User: What surface does the binder cover? The target is an HTH merR-type domain-containing protein from Prosthecomicrobium hirschii.

Target: MTDLTDSQIRHGVNNGTLPLPVRSSNDSHYRRYSVADAIACLAADALVGRHLGAETVTSLIYENFDHLQKVARVYQDASVPGYFAIVRVGWTDGTRRLERLAVAIGPAADLRVVSRHGLVPIGDIDGDMIAIAATNITSLVSGLRQRAAKLGIGFEIGAV

Starting minibinder: MSEELERILEEVISSRPRVRALFSPGAAEDPGYPEKLRELLRKAARYAFYVAISRLGYDFPEEMSPEEARRVAEEAAEAARRVIERRLGR

In silico complex, binder last:
């Protein structure tokens, strides 16, 4: 899972199955991949195919890219892993049964859901959690750092 | 911040029938009511705390100094107490 090649990353980005990287310079390919972009690609790869389409996963990651980077930075050396998750939430509105997808981040014991009010505890959301698909961001970061060290490449997760 | 937290808590309470029921006439006749009210206060304070740190630009309390986190937690708890006491004052 953590051993995606540059070709696999570029293919996913070009066909819209992975988040677009931030362009850092002009080169022959017009695209560069940061560590944060690699984390996003690996997270998307881990989440696609759990009854979640690639376009949906990519959109949710892109819309929450800052949150992804923060969970990666805060939990890269933590005693417990940090997760990025997609949660299916259901509720009843009058006579209708409705569902939505939400993003959650944090350690497994203390996931917080992205809401209009900010990050709120998953146990306090309005509605029922029907299903959750989560990927261990700490593990993805650890694998990428190990690869970077073997290649003699610097490793930084976004600017603060 | 305090007024904004109270407004958000009022909105959340108003939108959740099970929470609203704790403020209806006769709710206090339930023998478990004091425990339910304490749990509501705890949950409201926690909710307000996470709203507040989100408004300050934090995702995780670990990003804050212990002093800053304590001050925000005290403000959140006060906001929750005010909202709940206001709803009980009738």

Model: It covers a helical face running from the target's His67 to Tyr75, plus strands and loops between Ile105 and Asp126, mixing hydrophobic patches with charged side chains. All structures and effects on binding here are model predictions, with no assay behind them.

User: What do Y58Q and D59M do together?

Model: Predicted affinity falls sharply. In the binder's loop after helix 3, Tyr58 only grazes the target's Lys70, while Asp59 forms a salt bridge with Lys70 and a hydrogen bond with His67. Methionine lacks the carboxylate for these, a plausible cause, but the replacements cannot be separated and the mutant has no reliable pose.

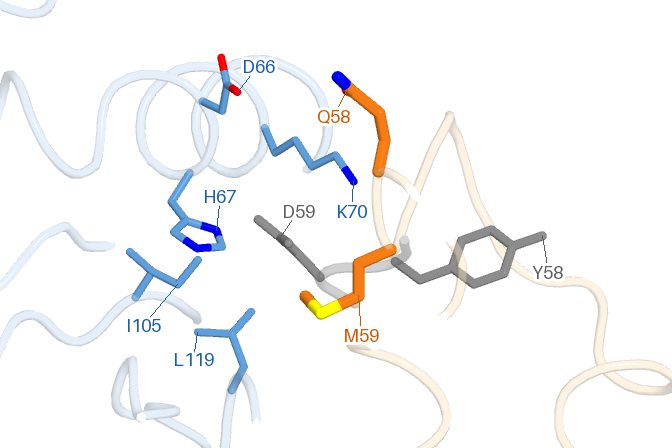
Y58Q and D59M laid onto the earlier pose near the target's His67 and Lys70, with old side chains gray, new ones orange and target residues blue. Each close-up shows one of several predicted models, with close polar atoms joined by dashes; the description keeps to bonds found in a majority of the models.

User: And I53L?

Model: Predicted affinity is essentially unchanged. Neither side chain at this helix 3 position keeps steady contact with the target. Contacts elsewhere reshuffle without net benefit, so the starting design remains the running best.

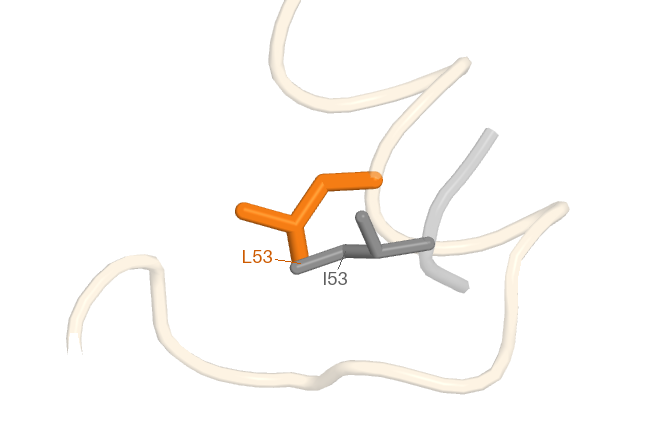
I53L, with no target residue close enough to draw.

User: How about Y47F with R55E?

Model: The modelled interface deteriorates badly, leaving no dependable pose. Both sit in helix 3. Tyr47 hydrogen-bonds to the target's His117 and rests against Val120 and Asp124, while Arg55 just brushes Arg116 and His117. The mutant loses a hydroxyl and reverses a charge, and either could be responsible.

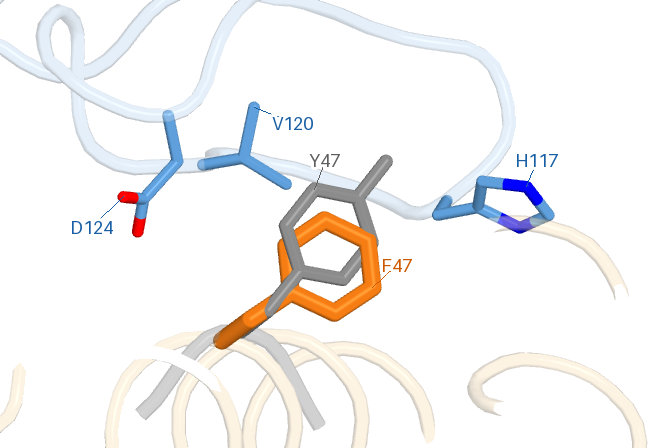
Y47F beside the target's His117, Val120 and Asp124.

User: What about Y47H alone?

Model: Predicted affinity drops steeply, and the pose is uncertain. Histidine can hydrogen-bond, but it is shorter and more polar than tyrosine, so it may fail to span the target's His117, Val120 and Asp124.

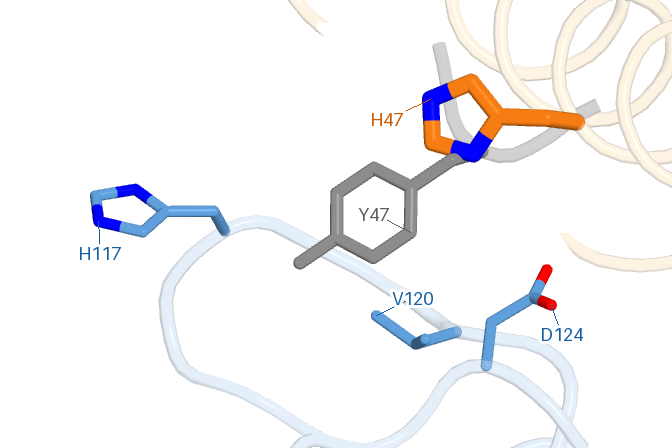
Y47H with the target's His117, Val120 and Asp124.

User: What happens with S54D?

Model: The modelled interface deteriorates. Ser54, in helix 3, lies against the target's Gly118 and hydrogen-bonds to the backbone of Leu119. No convincing pose emerges for aspartate, whose larger, charged group probably fits poorly so close to the target's main chain.

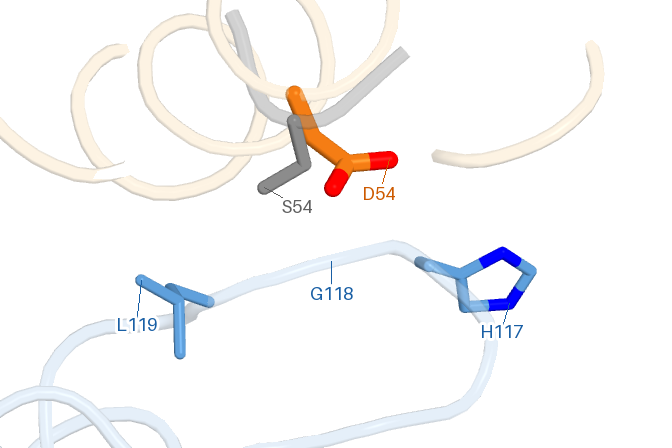
S54D near the target's His117, Gly118 and Leu119.

User: And D59E?

Model: It brings a large fall in predicted affinity, with no trustworthy pose. Besides its polar bonds, Asp59 nestles against the target's Ile105 and Leu119. Glutamate keeps the charge but adds a methylene, suggesting that exact length matters here.

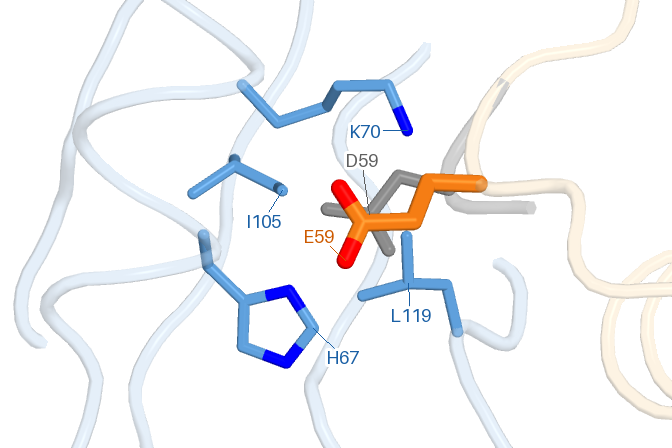
D59E among the target's His67, Lys70, Ile105 and Leu119.

User: What comes of V12Y with R55H?

Model: Predicted affinity rises, and this mutant becomes the running best. Val12, in helix 1, hardly reaches the target's His117, whereas Tyr12 lies against Asp124 and hydrogen-bonds to it. His55 makes only glancing contact, as arginine does. The binder's Arg46 switches its salt bridge from Asp124 to Asp110, and hydrogen bonds from Tyr47 to His117 and Tyr50 to Arg112 disappear. Tyrosine's reach may help, but neither replacement is tested alone.

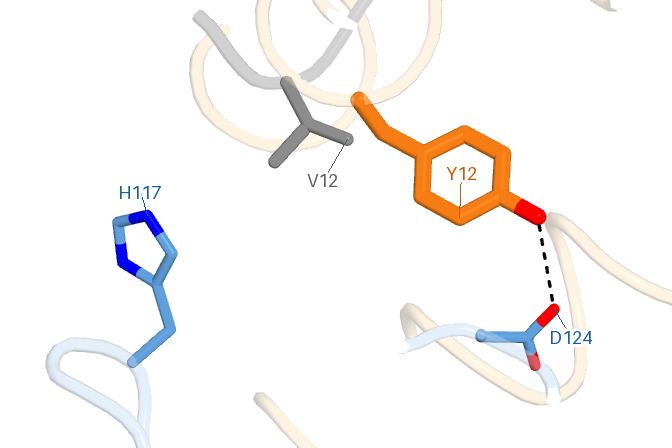
V12Y with the target's His117 and Asp124.

User: How does V19L with D59Y fare?

Model: Predicted affinity falls. Position 19, in helix 2, has no lasting target contact either way. Tyr59 still touches the target's His67, Lys70 and Leu119, but loses aspartate's hydrogen bonds to His67 and Arg112 and its contact with Ile105. The binder's Gly57 also loses its backbone bond to Lys70. The ring may distort this loop, though V19L could contribute.

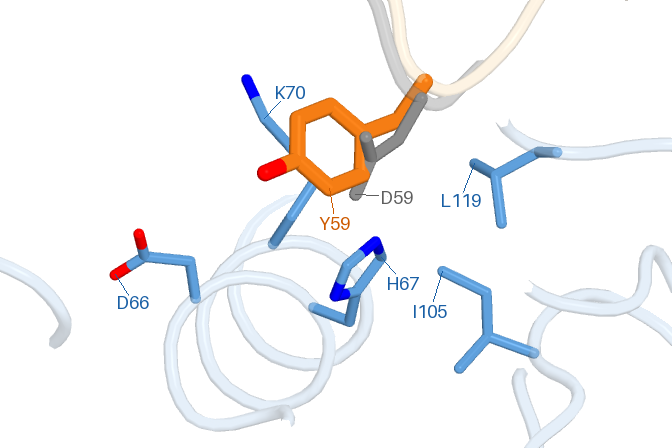
D59Y beside the target's His67, Lys70, Ile105 and Leu119.

User: What about E11D with F60E?

Model: The modelled interface deteriorates severely, and no pose is credible. Glu11, in helix 1, pairs with the target's Arg116 and hydrogen-bonds to His117. The binder's loop residue Phe60 covers a largely hydrophobic patch including Val71, Val74, Tyr75 and Ile105. Burying a charge there is probably costly, but shortening Glu11 could hurt too.

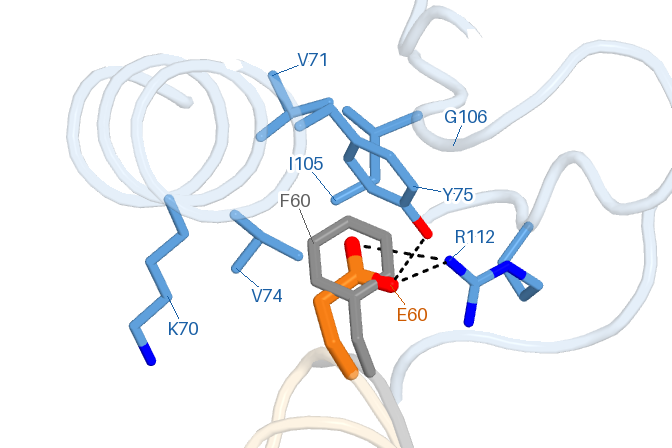
F60E against the target's Val71, Val74, Tyr75 and Ile105.

User: And Y50S?

Model: The modelled interface improves, giving a new running best. Tyr50, in helix 3, hydrogen-bonds to the target's Asp110 and leans on Arg112 and Pro121. Serine keeps only the Pro121 contact and adds a hydrogen bond to the backbone of Leu119, while the binder's Phe60 loses touch with Arg112. A small hydroxyl side chain may let the helix sit more comfortably against this strand.

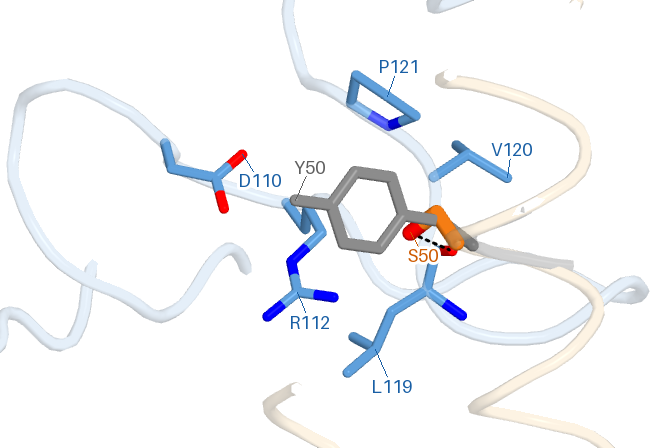
Y50S near the target's Asp110, Arg112, Leu119 and Pro121.

User: What does E62R do?

Model: Predicted affinity falls a long way, and the binder has no reliable placement. Its loop residue Glu62 hydrogen-bonds to the target's Tyr75. Arginine would replace that acceptor with a positive charge near the target's Lys70 and Arg73, where repulsion is plausible.

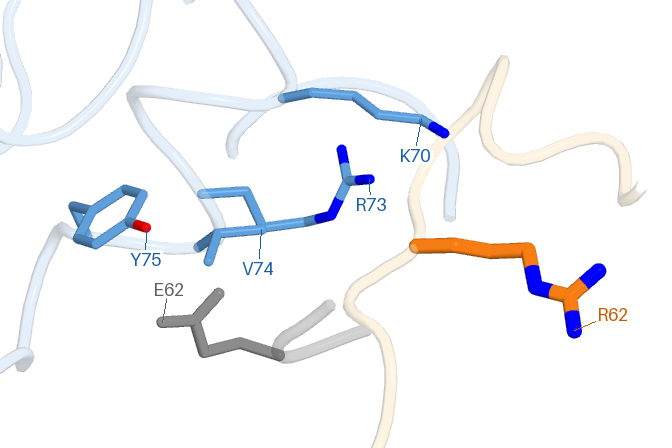
E62R laid onto the earlier pose near the target's Lys70, Arg73 and Tyr75.

User: What about E11N?

Model: The modelled interface deteriorates. Shorter, neutral asparagine only skims the target's Arg116 and His117, losing glutamate's salt bridge and hydrogen bond. The binder's Ser50 also loses its bond to Leu119, and a regained salt bridge from Asp59 to Lys70 apparently cannot compensate.

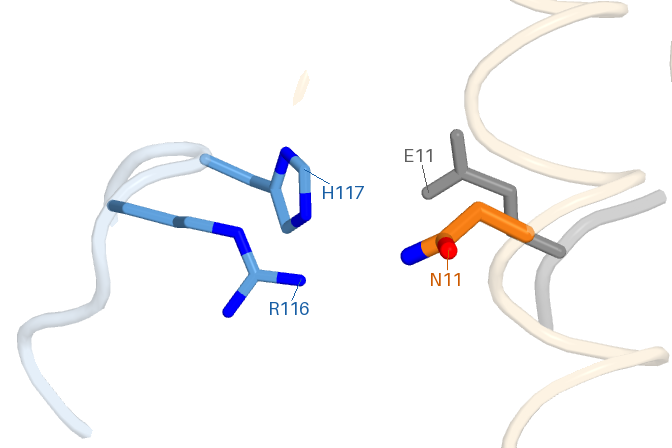
E11N beside the target's Arg116 and His117.

User: And E11R?

Model: Predicted affinity plunges, with no dependable pose. Arginine would set a positive charge against the target's Arg116. Reversing the charge costs more than removing it, which suggests that the position needs an acid.

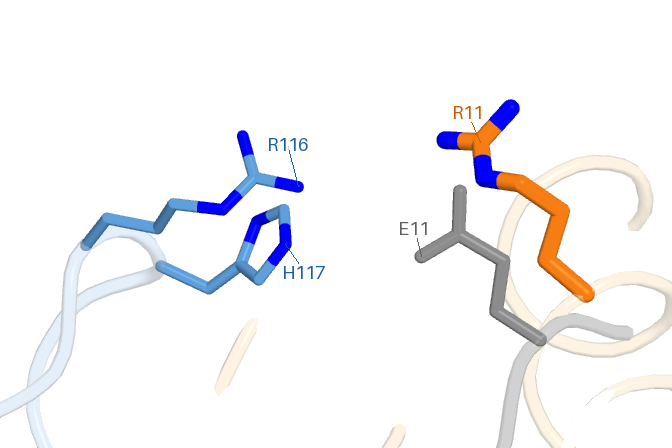
E11R with the target's Arg116 and His117.

User: How does K43R do?

Model: Predicted affinity rises, making this mutant the running best. Lys43, in helix 3, scarcely meets the target's Asp124. Arginine forms a salt bridge with it and hydrogen-bonds to the backbone of Gly123, probably because its broad guanidinium group can engage both. The binder's Ser50 also gains a hydrogen bond to Arg112.

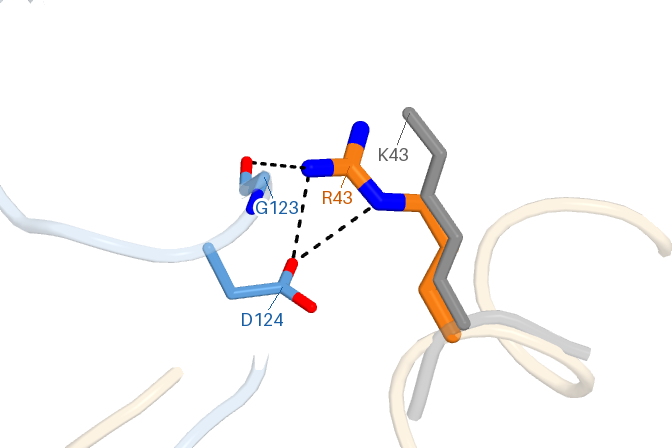
K43R beside the target's Gly123 and Asp124.

User: What happens with I53D?

Model: The modelled interface deteriorates. Ile53 only brushes the target's Arg112, whereas aspartate forms a salt bridge with it. The binder's Pro61 also gains contact with Arg112, but Ser50 loses its hydrogen bond there. The new pairing may not repay that loss and the cost of putting aspartate in a helix.

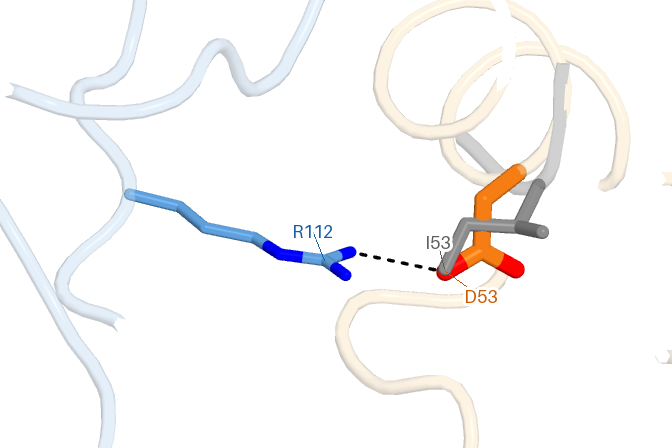
I53D with the target's Arg112.

User: Which design is best overall?

Model: The one carrying V12Y, K43R, Y50S and R55H. Its predicted affinity is far above the starting design's, and its interface is modelled with confidence.

Sequence: MSEELERILEEYISSRPRVRALFSPGAAEDPGYPEKLRELLRRAARYAFSVAISHLGYDFPEEMSPEEARRVAEEAAEAARRVIERRLGR

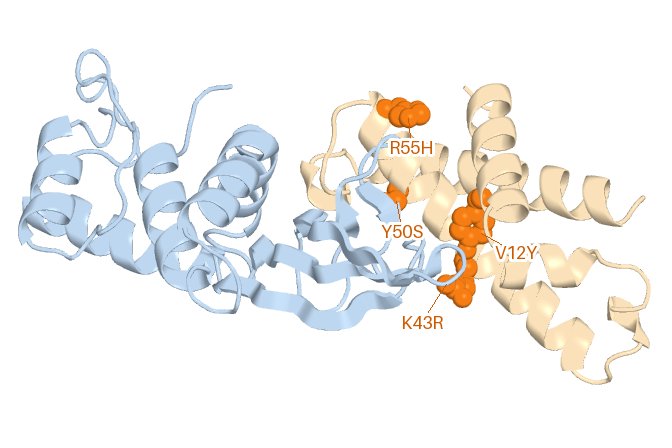
The final complex, with the target pale blue, the binder pale orange and changed side chains as orange spheres.

User: So what does this target want from a binder?

Model: The predictions favor complementary charges: the binder's Glu11 facing the target's Arg116, and Arg43 facing Asp124. Tyr12 also bonds to Asp124, though it is tested only alongside R55H. In helix 3, they favor tyrosine at 47 against the target's Val120, and small serines at 50 and 54 bonding to the backbone of Leu119.

In the following loop, they favor a short aspartate at 59 beside the target's His67 and Lys70, and an acid at 62 near Tyr75. Phe60 covers the hydrophobic patch and is probably worth keeping, although it is never replaced alone.

They argue against positive charge at binder positions 11 and 62, histidine at 47, longer side chains at 59, and aspartate at 53 or 54, even though at 53 it adds a salt bridge.